The binder, a nanobody, covers a surface of strands, loops and helix ends on its target, a PIN-family toxin component of a toxin-antitoxin system from a Chloroflexota bacterium. Every structure and outcome here is computed rather than measured.

Target sequence: MTKFVTAVFDTNILVRLRLAKSKAIRKLWDALLAGEFELITSESILAELDRVLHYPRIFDSNRLSDESVAEFIDTLRRKAVLIEELYEVWRVDEDETDNMFLAAALETYADYLVSEDKHLRAIKYYHGVQIVGLAQFQKEIGL

Starting nanobody: QVQLQESGGGLVQPGGSLRLSCAASGTLDENYANGWYRQAPGKERELVASILRGDRTRYAESVEGRFTISRDNVKNTLYLQMNSLKPEDTAMYYCRDSASKSWGQGTQVTVSS

A model of the two together, with the target as the first chain:
Amino acid sequence: MTKFVTAVFDTNILVRLRLAKSKAIRKLWDALLAGEFELITSESILAELDRVLHYPRIFDSNRLSDESVAEFIDTLRRKAVLIEELYEVWRVDEDETDNMFLAAALETYADYLVSEDKHLRAIKYYHGVQIVGLAQFQKEIGL
Amino acid sequence: QVQLQESGGGLVQPGGSLRLSCAASGTLDENYANGWYRQAPGKERELVASILRGDRTRYAESVEGRFTISRDNVKNTLYLQMNSLKPEDTAMYYCRDSASKSWGQGTQVTVSS
Repeated sequence: MTKFVTAVFDTNILVRLRLAKSKAIRKLWDALLAGEFELITSESILAELDRVLHYPRIFDSNRLSDESVAEFIDTLRRKAVLIEELYEVWRVDEDETDNMFLAAALETYADYLVSEDKHLRAIKYYHGVQIVGLAQFQKEIGL
Repeated sequence: QVQLQESGGGLVQPGGSLRLSCAASGTLDENYANGWYRQAPGKERELVASILRGDRTRYAESVEGRFTISRDNVKNTLYLQMNSLKPEDTAMYYCRDSASKSWGQGTQVTVSS
């Protein structure tokens, strides 16, 4: 009986998955689709992703379309485990966005929160959730 | 909208066992994490156990090894088997269906000599 790793990804990691600019990121996407780990997300996180993917620097520079963004988000909605954050469990720096990711992780007891954000990374460990960068996460799941 | 009803709470001595049930009026969506929460007087509601897709489970450290969450997707029911109960487990226990954003009304568990 193999324990599956569970993780919450912050918005920046999800954007990188959509843009798929490196081999390492494409392997991570394939691992998600194959069920080699469990992504946990929420409608709040997906709404943030939708907003960020529509920033002109991202949307125009990568020639995205409304349809391609919606399709990516729908794929995440189908492939991830969803949770609605309660927002009552919290101890975080002042960034409200960081609270969203920590809440999703805490309300599922996720193994990891994957982020490159220095505020989150500085926490390292919070109530059973390990906060790690992308490279460390890939190492933990054998990529 | 899905309605939830918890049952199975009661008064029990330390070391005893209880099994909580949460009957849902409709289908529980397997793509959402569902769970049991508890709230003691004067404290914040805390997650006790979560069940994810594929019946993968997660537990608060304080209950790991003692509590078991499960679900029956045919009956649309969540369960919490609680063994080796301690006075600090005393709380109102709630189930939650994240997909419909529904809570039950709660069932009281009291562990006392």

Numbering runs sequentially along each chain rather than by an antibody scheme. All swaps are made in the binder, each on the running best, which is initially the starting nanobody.

## Variant 1: Y32E/A33Y

Q: Does Y32E/A33Y make the binder stick better in the prediction?

A: No, predicted binding is far worse. In CDR1, Y32 originally rests against target L82, and A33 forms a backbone hydrogen bond with that residue. The variant has no reliable pose, and neither swap can be singled out as the cause.

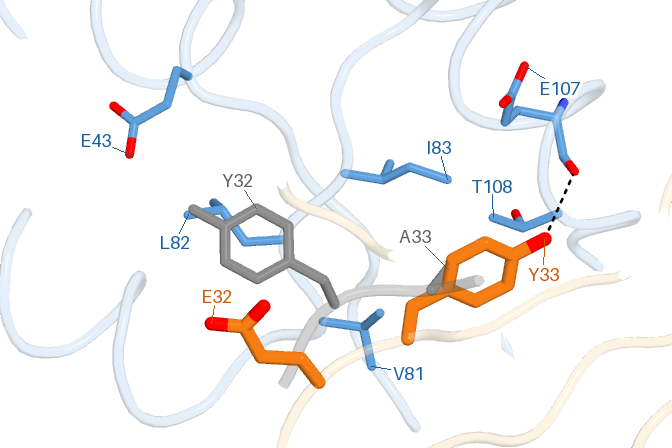
Y32E/A33Y near target V81, L82 and I83, with old side chains gray, new ones orange and target residues blue. In every panel, a dashed line is a polar contact in that particular model; the text counts only contacts that most of the models share.

## Variant 2: R58L

Q: Does R58L push the predicted affinity up or down?

A: Down, steeply. In CDR2, R58 hydrogen-bonds to the target's T6 and F4 backbone, lies against T108 and Y109, and forms a salt bridge with D111. A leucine side chain supplies neither charge nor hydrogen bonds, which may be why no dependable pose emerges.

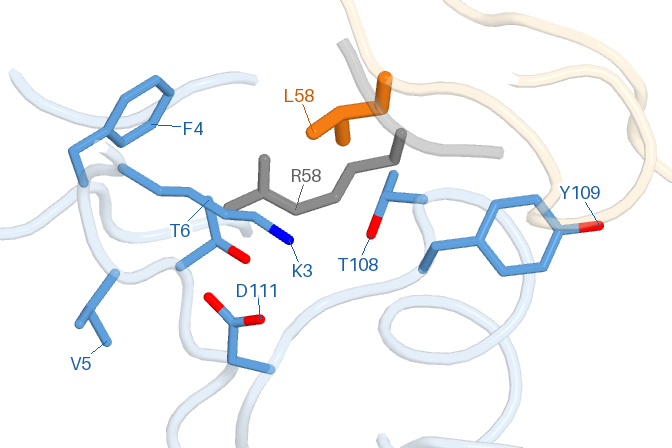
R58L near target F4, T6 and D111.

## Variant 3: A33E

Q: Can A33E be expected to out-bind the running best?

A: No, it falls far short. A33's backbone pairs with target L82, but with glutamate the binder cannot be placed with confidence. A negative charge probably sits badly beside the target's nonpolar V81 and I83 and acidic E107.

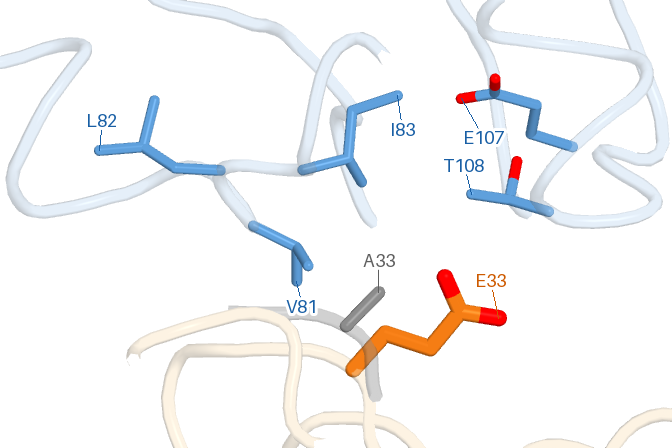
A33E near target V81, I83 and E107.

## Variant 4: R56M

Q: Does R56M weaken or strengthen the modelled grip?

A: It strengthens it. In CDR2, R56 touches target F4 and forms a salt bridge with E38. Methionine gives up the bridge but lies across F4, T6 and E38, suggesting that broader packing can make up for the charge. Elsewhere, binder S98 gains a hydrogen bond to the target E84 backbone, while L52 leaves target T108. R56M is carried forward.

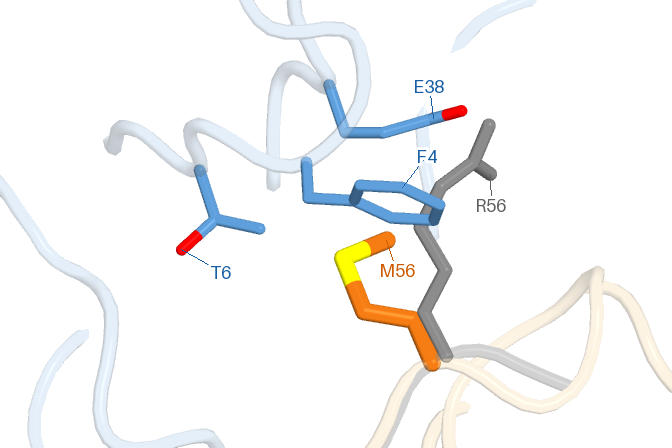
R56M near target F4, T6 and E38.

## Variant 5: S98G

Q: After S98G, does predicted binding go down?

A: No, it goes up. In CDR3, serine's hydrogen bond to the target E84 backbone becomes a backbone-to-backbone bond, perhaps because glycine lets the loop approach more closely. Binder Y37 moves from target L86 to Y87, L47 gains a backbone hydrogen bond to Y87, and S50 meets target T108. S98G joins the running best.

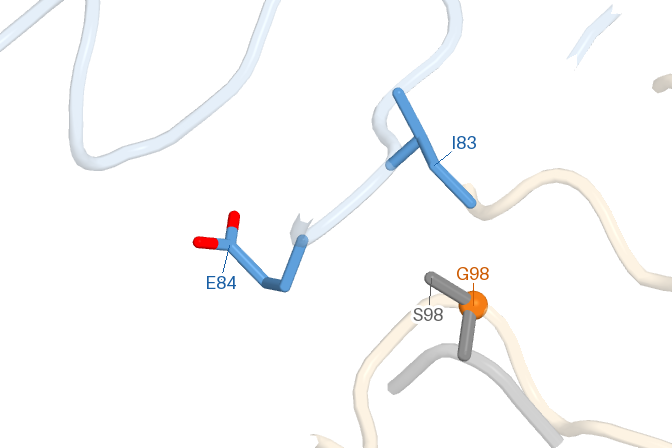
S98G near target I83 and E84.

## Variant 6: Y32L

Q: How does Y32L alter modelled recognition of the target?

A: Recognition worsens. By now Y32 spans target L82 and E84, whereas leucine reaches only L82. Binder A33 picks up target I83, but this apparently does not replace the reach of the aromatic ring. Y32 stays.

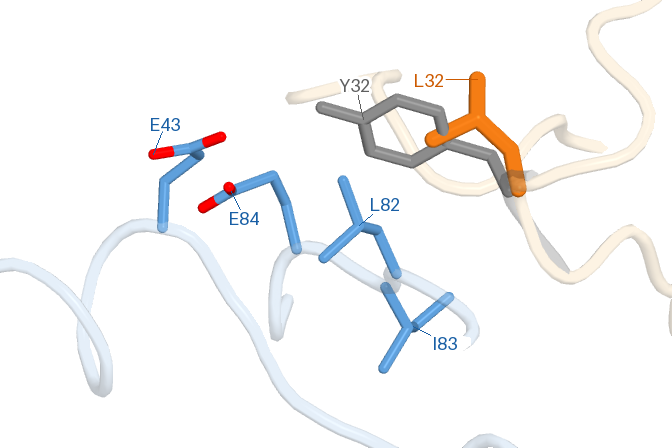
Y32L near target L82 and E84.

## Variant 7: R96L/K101V

Q: Is R96L/K101V predicted to make the binder stick better?

A: No, it is far worse. Both CDR3 positions keep their packing, 96 against target L86 and 101 against E84 and L86. However, R96's salt bridge with target E107 and hydrogen bond to the E84 backbone vanish, as does binder Y37's hydrogen bond to E107. The arginine is the likelier culprit, though the paired swaps leave that unproven.

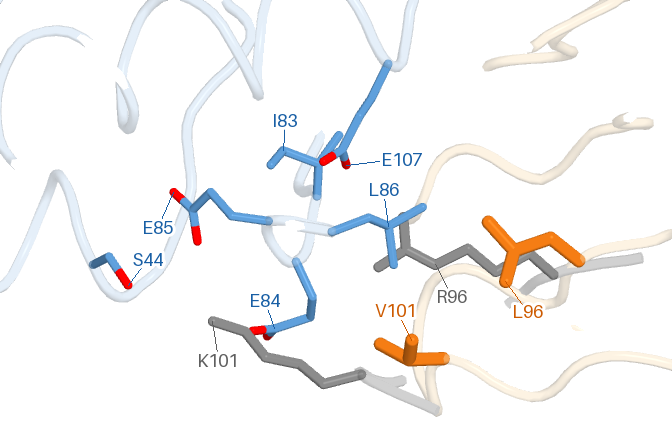
R96L/K101V near target E84, L86 and E107.

## Variant 8: A33W/M56R

Q: Which way does A33W/M56R move the computed affinity?

A: Up. W33 keeps the backbone bond to target L82 and spreads its ring over V81, I83 and T108, a largely nonpolar patch suited to tryptophan. R56 regains its salt bridge with target E38 and leaves T6. Binder L52 adds contacts with target F4 and E38, while Y37 and L47 let go of target Y87.

The tryptophan is a plausible source of the gain, since methionine earlier beat arginine at 56, but it is not tested alone. Its fit also suggests that bulk alone does not explain the Y32E/A33Y result. Both swaps are carried forward.

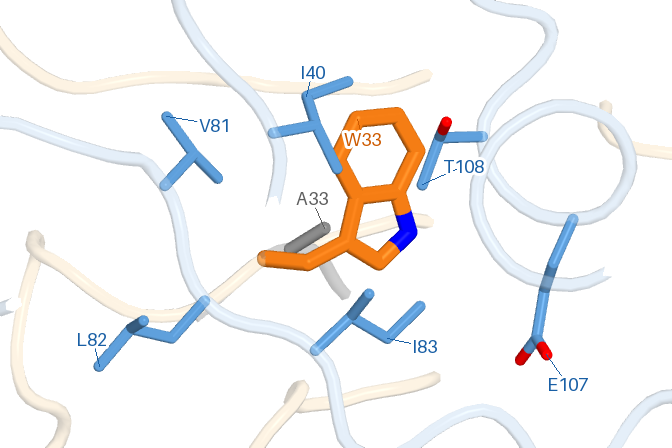
A33W near target V81, I83 and T108.

## Variant 9: N34K/L52I

Q: Can N34K/L52I out-bind the running best in the model?

A: Yes, it can. CDR1 position 34 makes no lasting target contact as either residue. In CDR2, isoleucine at 52 touches target F4, E38 and V81, just as leucine does. The contacts do not explain the gain, and both swaps are kept.

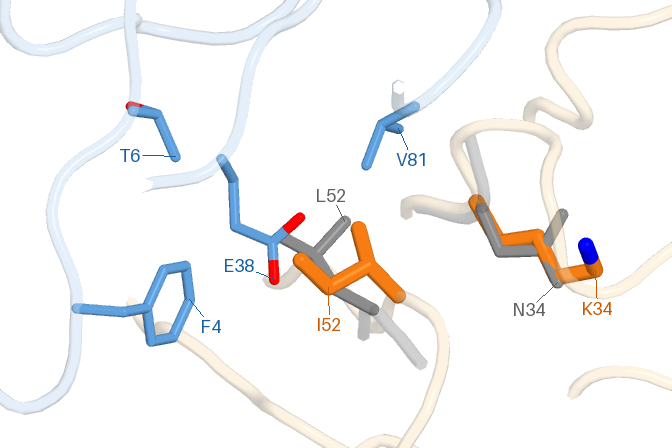
N34K/L52I, with target F4, E38 and V81.

## Variant 10: R58H/K101F

Q: Is R58H/K101F expected to tighten or loosen the grip?

A: It loosens it. The shorter, mostly neutral histidine keeps none of R58's contacts with target F4, T6 and D111, and binder R56 stops packing against target E38. F101 settles against target E84, whereas K101 only grazes L86. The loss at 58 probably dominates, though the effects are not separated.

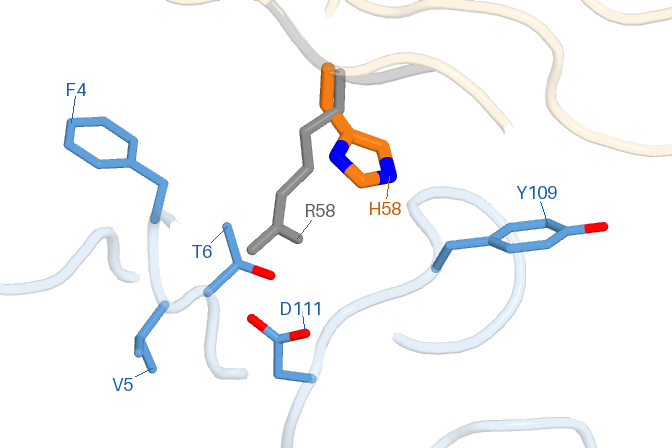
R58H near target F4, T6 and D111.

## Variant 11: I52L

Q: Does predicted binding drop after I52L?

A: No, it stays about level. Either side chain covers target F4, E38 and V81, and binder K101 gains a contact with target E84. Because undoing L52I costs nothing evident, the earlier gain probably owes more to N34K, by a route the contacts do not reveal. The running best keeps I52.

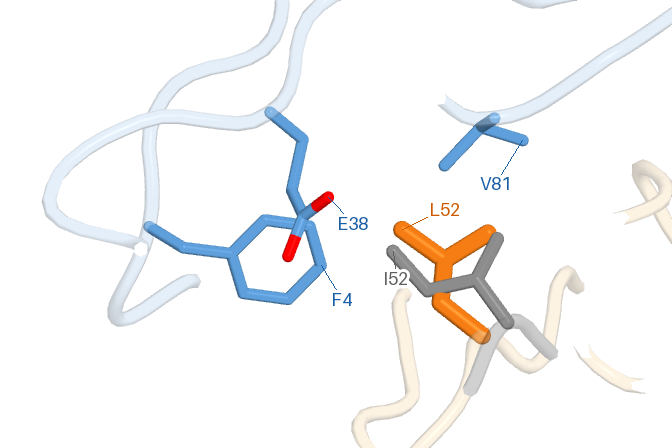
I52L near target F4, E38 and V81.

## Variant 12: R58I/R96V

Q: What does R58I/R96V do to computed recognition?

A: Recognition worsens greatly. I58 retains only packing against target F4, and V96 only against L86. The salt bridges to target D111 and E107 disappear, along with both arginines' hydrogen bonds. New contacts from binder N31, L47 and A60 evidently do not compensate, and the damage cannot be apportioned between the swaps.

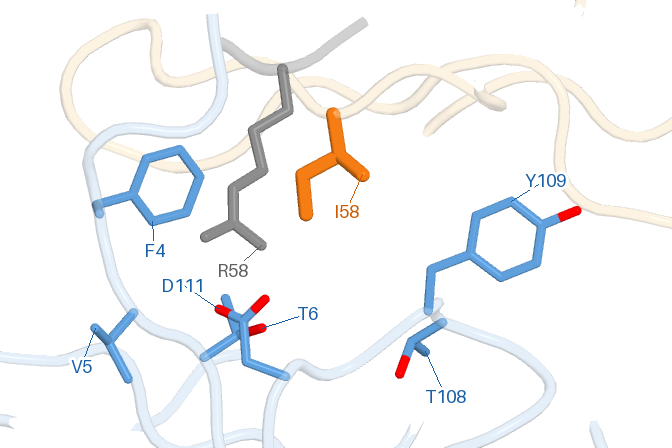
R58I near target F4, T6 and D111.

## Variant 13: R58F

Q: Does R58F improve predicted binding?

A: No, it makes it worse. Phenylalanine finds target Y109 but gives up the arginine's links to F4, T6 and D111. This single swap, together with R58L, suggests that nonpolar packing cannot stand in for a charged hydrogen-bond donor here.

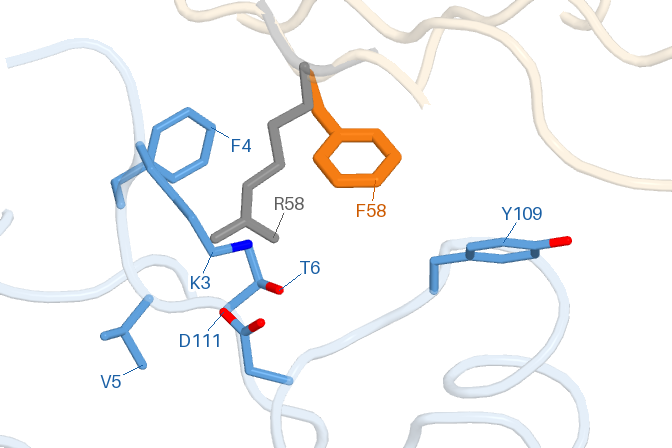
R58F near target T6, Y109 and D111.

## Variant 14: N31T

Q: Does N31T raise or lower the modelled affinity?

A: Neither, it seems. This CDR1 position bonds to target L82 backbone to backbone, which threonine does as readily as asparagine. Binder R56 loses its packing against target E38 at no evident cost. N31 remains in the running best.

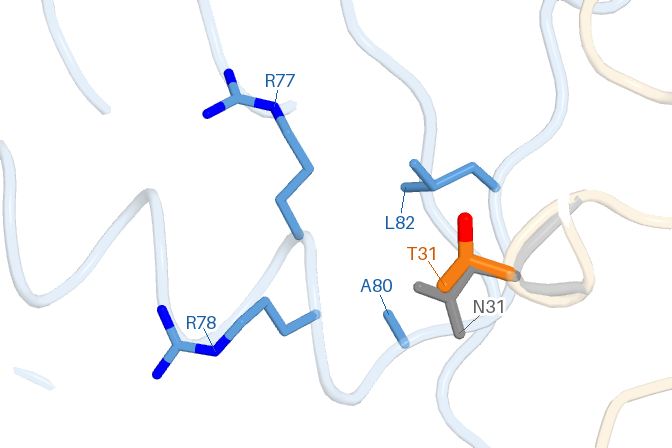
N31T near target A80 and L82.

## Variant 15: R56N/R58T

Q: Is R56N/R58T predicted to out-bind the running best?

A: No, it falls far short, and no trustworthy pose is found. Short, neutral side chains replace the arginines that pair with target E38 and D111. Since position 56 accepts methionine, the loss of R58 is the stronger suspect, although asparagine may also be too small to cover target F4.

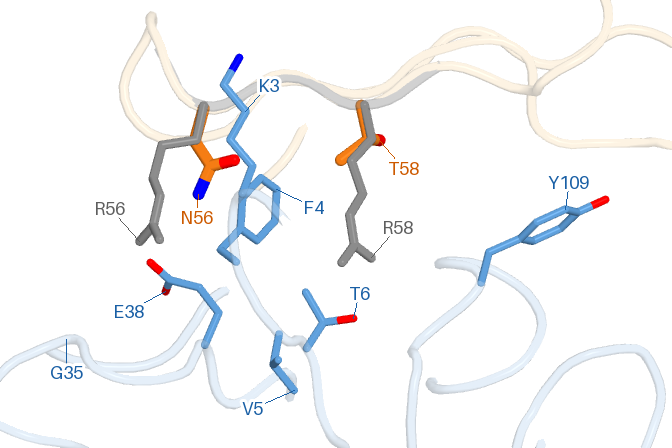
R56N/R58T laid onto the earlier design's pose, near target F4, E38 and D111.

## Variant 16: N31P/R53P

Q: Does N31P/R53P strengthen or weaken the computed grip?

A: It weakens it. P31 preserves the backbone bond to target L82. In CDR2, P53 merely touches target V81, replacing R53's salt bridge with E38, hydrogen bonds to the K79 and A80 backbone, and packing against A80. Those losses probably explain the decline, though either proline could also strain its loop.

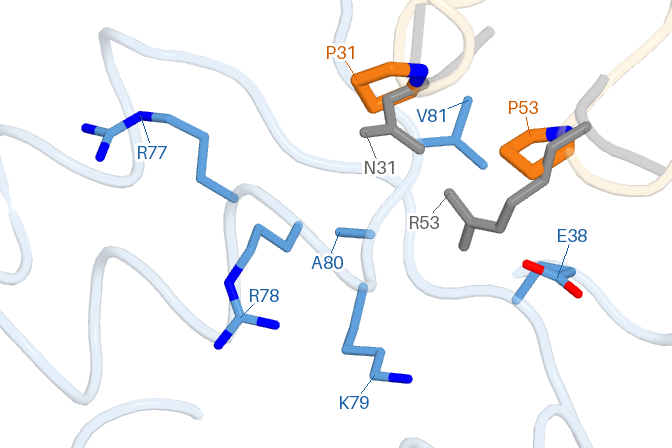
N31P/R53P near target E38, K79, A80 and V81.

## The overall best

Variant 9 is the overall best, with a confidently modelled interface and far better predicted binding than the start. It carries A33W/N34K/L52I/S98G, with position 56 back to arginine.

Final nanobody: QVQLQESGGGLVQPGGSLRLSCAASGTLDENYWKGWYRQAPGKERELVASIIRGDRTRYAESVEGRFTISRDNVKNTLYLQMNSLKPEDTAMYYCRDGASKSWGQGTQVTVSS

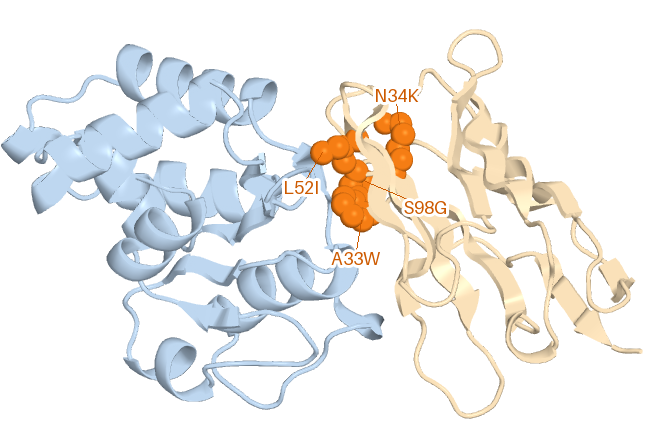
The whole final complex, with the target pale blue, the binder pale orange and side chains that differ from the start as orange spheres.

## What this target wants

The predictions favor backbone pairing along one stretch of the target: binder 31 and 33 with L82, and a glycine at 98 with E84. Around it they favor aromatic cover, with Y32 on target L82 and W33 over V81, I83 and T108. Binder framework residues Y37, L47 and W103 extend the interface to target E107, Y109 and L86.

They also favor arginines that meet the target's acidic residues while donating hydrogen bonds. The case is clearest for R58 at D111. R96 at E107 and R53 at E38 are supported only by paired swaps.

There is more freedom elsewhere in the binder. Position 52 takes leucine or isoleucine, 31 takes asparagine or threonine, and 56 suits a long side chain, either arginine or methionine. K34 appears helpful despite making no steady contact.

The models disfavor glutamate at 33, trading the ring at 32 for leucine, and replacing the arginines at 53, 58 or 96 with side chains that cannot keep their polar contacts.